Interviewer: What chemical problem does this site on YunG pose for a nanobody?

Designer: It mixes nonpolar helix surfaces with charged side chains and exposed backbone. A binder has to cover the greasy parts without stranding the polar groups.

Interviewer: The target sequence is: MTADFATPYVLYESLKSAWSSESSASWSTENPAKGQCSVTSLIVQDIFGGSILKTKTYGGTHFYNLIDGVRWDMTVSQFDRPIPFEDKPTTRDEAMADTSEPQYQALRYRLGI

The starting nanobody, numbered sequentially rather than by an antibody scheme, is: EVQLVESGGGLVKPGGSLRLSCAASGFTGPFNIMAWFRQAPGKEREFVSAITINGFANYADSVKGRFTISRDNAKNSLYLQMNSLRAEDTAVYYCAALLFSTGARPKSYWGQGTLVTVSS

A model of the two together, with the target as the first chain:
């Protein structure tokens, strides 16, 4: 195990307990990542830098990250079937518009950043 | 220099309990996330539990209901209360800490480990 490999794993495990109804109205114990993709992509960008990507799903626009040329989707577990990864570039502003400042701050607080 | 030092490991019978501690030195502020990992002989290191600075905890399925993670931010310390221990819990337990910084990659720190043996 290396430090680089452990860091995203620890973050993902911590996200599972940090996601709440305060960071997405769609949250549930059965699907804690539901509705969390935009707020989570903002947090991942805060921590690791990189850019934000988007793709169209039947549930709407899905946001995720590009870090050092590698796709990171911390909220893919919200989907019950494969989604198309179109890897379209987007902006922090577009991802923020899909959530709200209070929801973003709620996730930051629970994650401890 | 940041150092993490685990203690509290030992030999215990199945069904018993142990409490692990991890003390941090060389860093005065609290870590954003602290975690326990374990490695059994011949296996890969695996996640056990993590806790954020604000007390939100997550557990691997294999330990839920039996283990409790906690931390003391003032002492910069991490704990793992292990109850209802089973032979498969035998492993070296490692303390880990994750520190986020503005403008830099997160830093992670590891302890040297403490051995827990669950055996009759």
């Amino acid at each position: 195990m290396t430090a680089d490999f452990a860091t995203p794993y620890v973050l993902y495990e911590s996200l599972k307990s940090a996601w709440s109804s305060e960071s997405s109205a769609s949250w549930s114990t059965e699907n804690p990542a539901k509705g969390q993709c935009s707020v989570t992509s903002l947090i991942v960008q805060d921590i690791f830098g990189g850019s934000i990507l988007k793709t169209k799903t039947y549930g709407g626009t899905h946001f995720y990250n590009l870090i050092d040329g590698v796709r990171w989707d911390m909220t893919v577990s919200q989907f019950d079937r494969p989604i198309p990864f179109e890897d379209k570039p987007t902006t922090r502003d577009e991802a923020m518009a899909d959530t709200s400042e209070p929801q973003y701050q709620a996730l930051r607080y629970r994650l401890g950043i | 220099e940041v150092q993490l030092v685990e203690s509290g490991g030992g030999l215990v019978k199945p069904g018993g309990s142990l409490r692990l501690s991890c003390a941090a030195s060389g860093f005065t502020g609290p870590f954003n996330i602290m975690a326990w990992f374990r490695q059994a002989p011949g296996k890969e290191r695996e996640f056990v539990s993590a806790i954020t600075i604000n007390g939100f905890a997550n557990y691997a399925d294999s330990v839920k209901g039996r283990f409790t993670i906690s931390r003391d931010n003032a002492k910069n310390s991490l704990y793992l209360q292990m109850n209802s221990l089973r032979a498969e819990d035998t492993a070296v337990y490692y303390c880990a800490a994750l520190l986020f910084s503005t403008g830099a990659r997160p830093k992670s720190y590891w302890g040297q480990g403490t051995l827990v043996t669950v055996s009759s």

What kind of evidence do we have?

Designer: Every structure and every shift in binding is a computed prediction, unconfirmed by measurement. Each candidate changes the binder and is compared with the reference, the best design so far.

Interviewer: How would you describe the impact of F100Y, in CDR3?

Designer: Negative, the prediction says. Both rings rest against target I47 and I113, but binder L98 loses target V10. The added hydroxyl may be unwelcome among nonpolar neighbours.

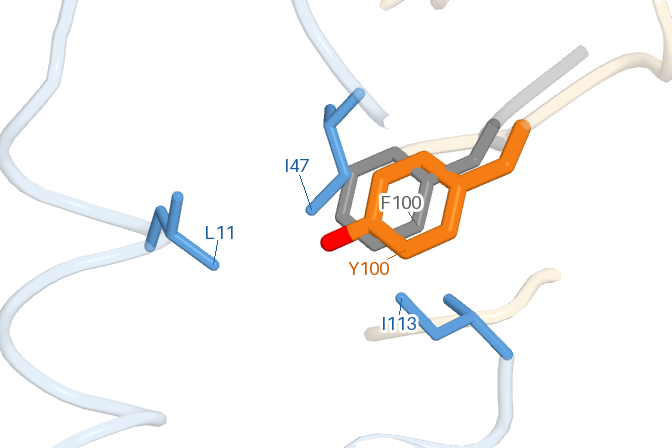
F100Y beside target L11, I47 and I113, with the old side chain gray, the new one orange and target residues blue. Dashes in these pictures mark polar contacts in a single prediction; the description keeps to bonds found in a majority of the models.

Interviewer: True or false: F56W, in CDR2, would boost affinity.

Designer: False; predicted affinity drops sharply. Tryptophan keeps phenylalanine's contacts with target Y109 and R110, but binder N32 and N58 lose hydrogen bonds to target G112 and E13. The larger ring probably displaces its surroundings.

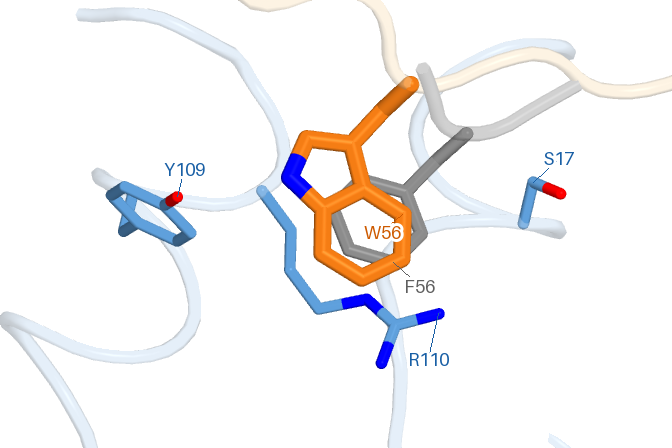
F56W with target S17, Y109 and R110.

Interviewer: How does N54G, also in CDR2, look for binding?

Designer: Very poor; modelled binding deteriorates greatly. Asparagine lies against target Y109 and hydrogen-bonds to its backbone. Glycine may loosen the loop, but there is no reliable structure to confirm that.

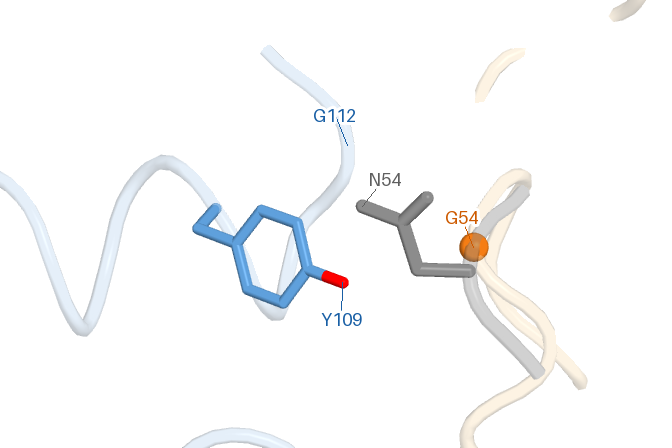
N54G with target Y109 and G112.

Interviewer: Is F100I a neutral change?

Designer: Yes, about neutral as computed, so the reference stays. Isoleucine reaches target I47 and I113 just as phenylalanine does, suggesting that this patch needs no aromatic ring.

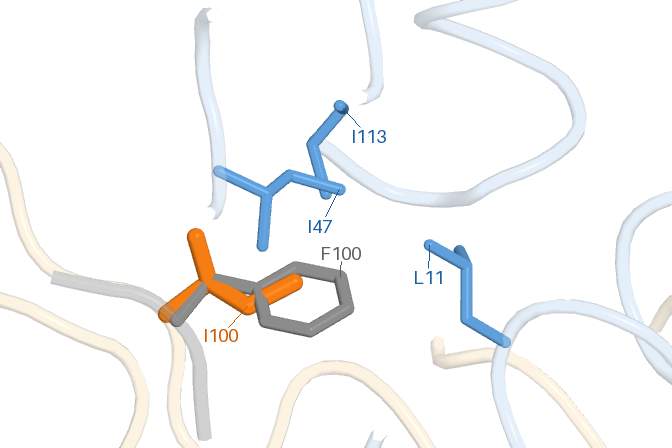
F100I with target L11, I47 and I113.

Interviewer: What impact does N32L have in CDR1?

Designer: A negative one is expected. A hydrogen bond to the backbone of target G112 gives way to nonpolar contact with target I113. Contacts also shift at binder F47, N54 and N58, so that bond may help align the interface.

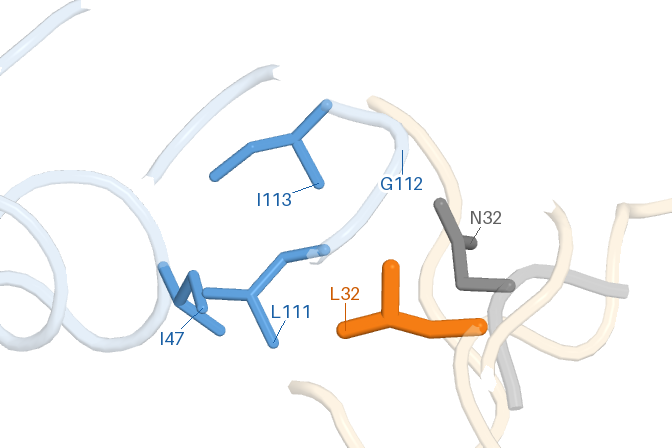
N32L among target I47, L111, G112 and I113.

Interviewer: True or false: P106I, in CDR3, would raise affinity.

Designer: False; predicted affinity goes down. Isoleucine retains proline's contacts with target T7, I47 and F48 and adds target M1. The contacts alone don't explain the decline.

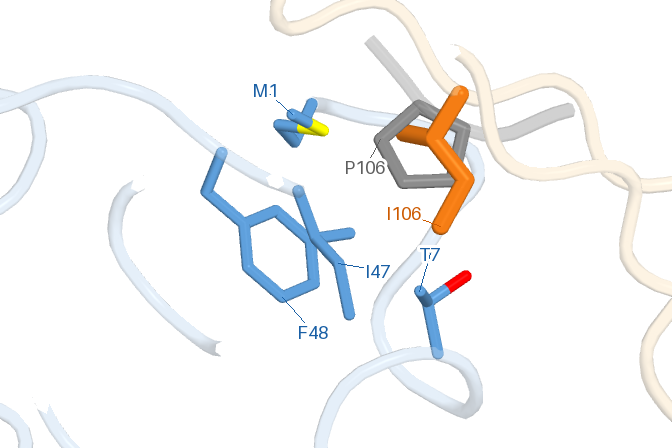
P106I with target M1, T7, I47 and F48.

Interviewer: How does F100P look?

Designer: Poor; computed binding weakens. Proline lets go of target I47 and I113. Binder N32 picks up target I113 and binder S108 engages target T7, but apparently neither compensates.

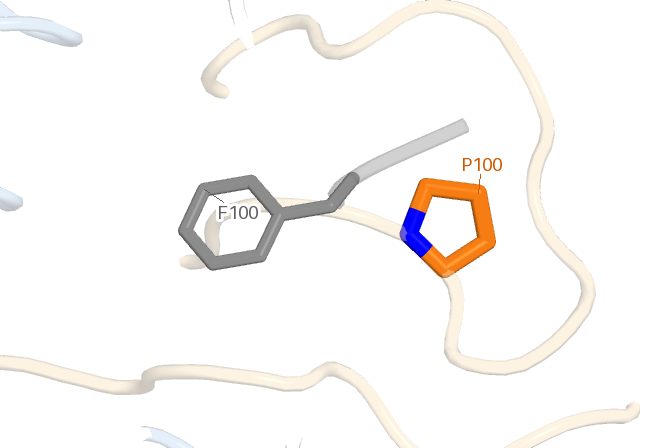
F100P, with the old binder laid onto the new pose and no target residue close enough to draw.

Interviewer: Is F56D neutral as far as binding goes?

Designer: No, it's predicted to be highly detrimental, and no trustworthy arrangement emerges. A short, charged side chain presumably cannot replace the ring against target Y109 and R110, despite the arginine's opposite charge.

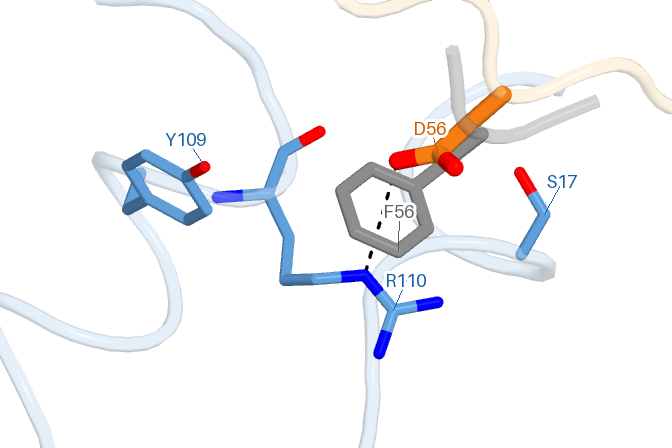
F56D with target S17, Y109 and R110.

Interviewer: How would you describe the impact of S108L, in CDR3?

Designer: Strongly positive in the prediction, and this becomes the reference. Serine only grazes target A3 and T7, whereas leucine settles against target A6. It probably buries helix surface that the small polar residue leaves uncovered.

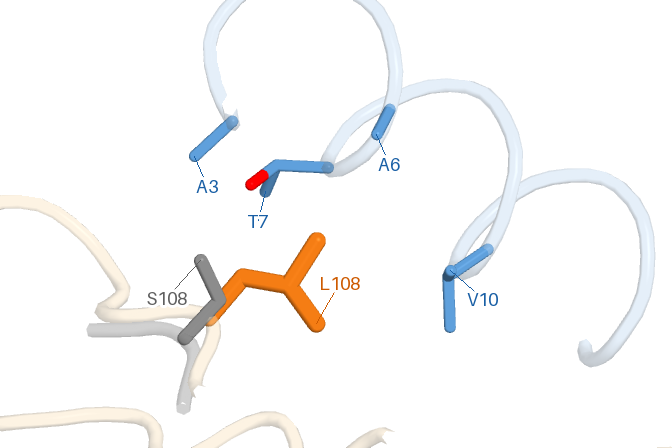
S108L beside target A3, A6, T7 and V10.

Interviewer: True or false: I33N, in CDR1, would strengthen binding.

Designer: False; modelled affinity falls. Either residue meets target S14, and contacts even appear elsewhere, so the cause is unclear. Partly burying a polar amide may carry a cost.

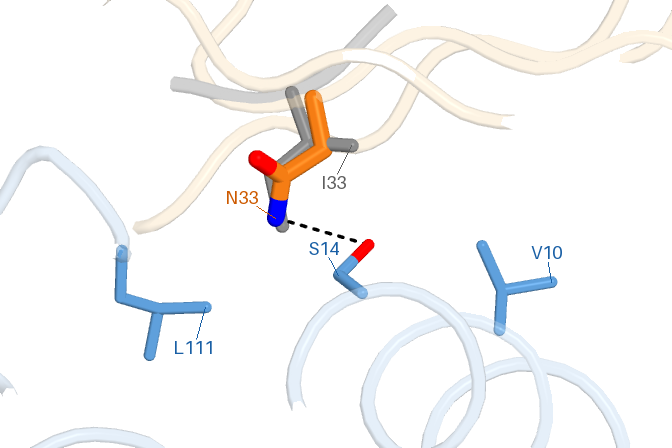
I33N with target V10, S14 and L111.

Interviewer: How does N54P look for binding?

Designer: Promising: predicted binding improves, and it joins S108L in the reference. Proline gives up the hydrogen bond to target Y109 but lies across target Y109, R110 and G112. Given the glycine result, I infer that this position benefits from packing and a restrained backbone.

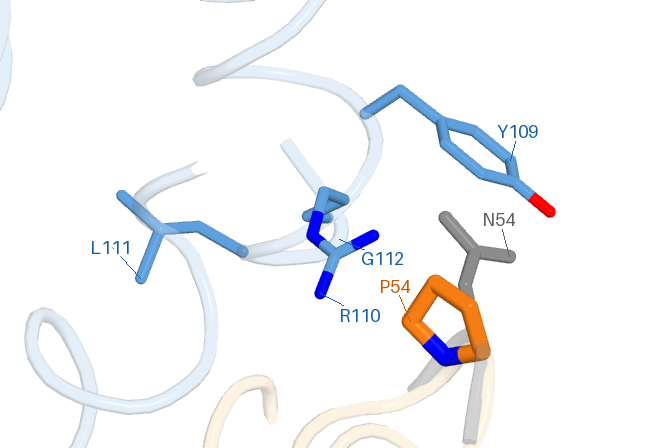
N54P with target Y109, R110, L111 and G112.

Interviewer: Is P106L a neutral change?

Designer: No, it's computed to be severely detrimental. Leucine still touches target T7, I47 and F48, while binder N58 loses target K16 and binder I33 gains target V10. That hardly explains the drop, though extra bulk may be awkward here, as with isoleucine.

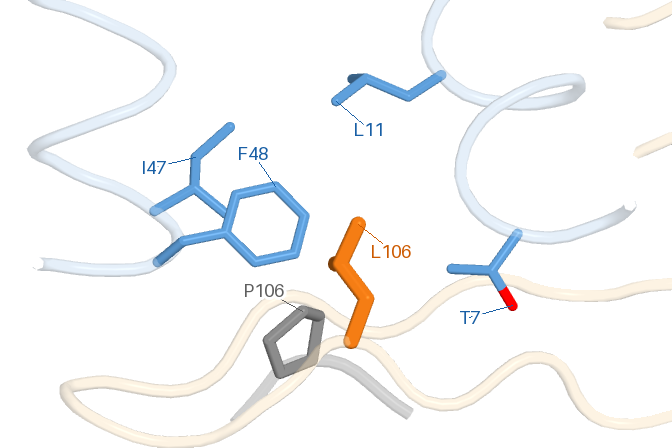
P106L with target T7, L11, I47 and F48.

Interviewer: What is the impact of I53L+F100I+T102P, spanning CDR2 and CDR3?

Designer: Positive, by prediction, and all three enter the reference. Binder position 53 still only brushes the target, 100 keeps target I47 and I113, and 102 makes no lasting contact either way. Binder F56 gains a backbone hydrogen bond to target S17, amid other gains and losses. F100I alone is about neutral on the starting design, and no single change can take the credit.

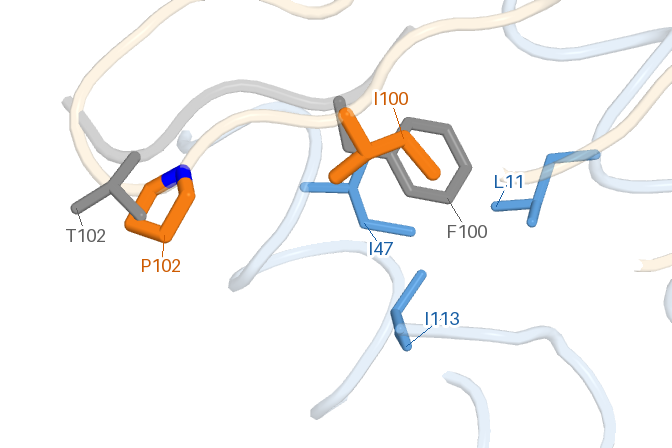
F100I+T102P with target L11, I47 and I113.

Interviewer: True or false: P106A would boost affinity.

Designer: False; expected affinity stays roughly level, and the reference keeps proline. Alanine holds target F48 but loses target T7 and I47. Compactness seems to matter more here than reach.

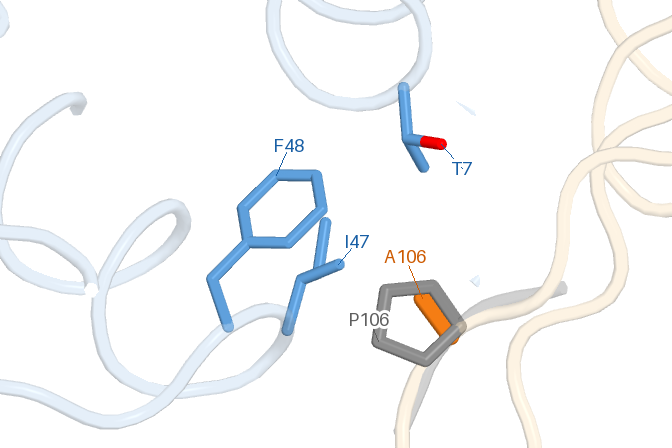
P106A with target T7, I47 and F48.

Interviewer: How does I33W+P54Y+F56Q look?

Designer: Very poor; predicted binding deteriorates steeply. The old residues cover target S14, S17, Y109, R110 and G112, while the candidate cannot be placed with confidence. Crowding or loss of the binder's F56 ring could contribute, but the effects can't be separated.

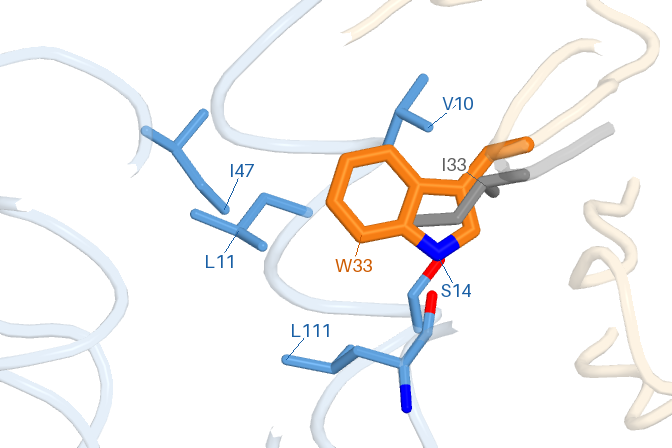
I33W among target V10, L11, S14, I47 and L111.

Interviewer: Is L53H neutral for binding?

Designer: Yes, essentially neutral as modelled, and the reference stands. Leucine skims target L111 and G112, histidine only the latter, and binder P54 loses target R110. Such a peripheral position probably tolerates varied chemistry.

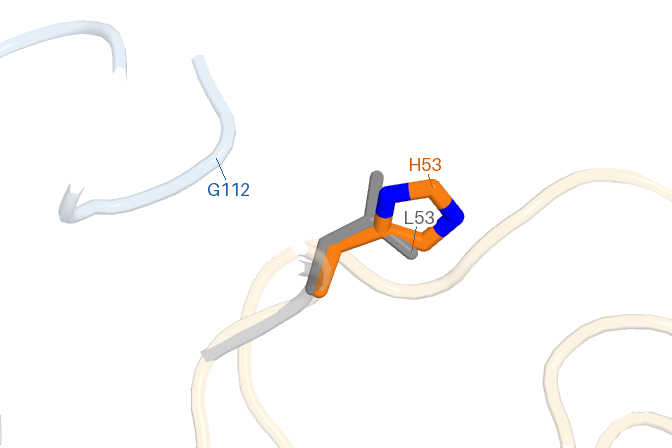
L53H near target G112.

Interviewer: Which candidate ranks highest overall?

Designer: The one carrying I53L+N54P+F100I+T102P+S108L, which has a confidently modelled interface and is predicted to bind far better than the start. Its sequence is: EVQLVESGGGLVKPGGSLRLSCAASGFTGPFNIMAWFRQAPGKEREFVSAITLPGFANYADSVKGRFTISRDNAKNSLYLQMNSLRAEDTAVYYCAALLISPGARPKLYWGQGTLVTVSS

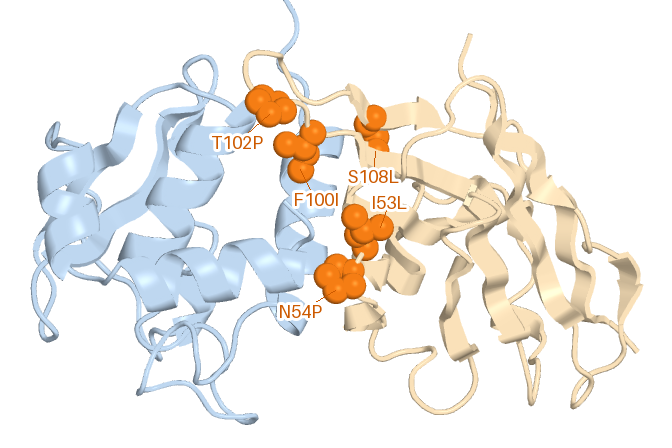
The whole final complex, with the target pale blue, the binder pale orange and side chains that differ from the start as orange spheres.

Interviewer: So what does this target want from a binder?

Designer: The predictions favor nonpolar side chains of well-matched size: leucine at binder 108 against target A6, T7 and V10, proline at 54 and phenylalanine at 56 against target Y109 and R110, and isoleucine or phenylalanine at 100 against target I47 and I113. They also favor isoleucine at binder 33, a compact proline or alanine at 106, and asparagine at 32 for its bond to the target backbone.

Other modelled contacts go untested. Binder framework residues F37 and F47 cover target Y9, binder T52 and N58 hydrogen-bond to target R110 and E13 respectively, and binder R105 forms a salt bridge with target D68.

On the binder, the predictions argue against leucine at 32, asparagine at 33, glycine at 54, tryptophan or aspartate at 56, tyrosine or proline at 100, and bulky branched side chains at 106.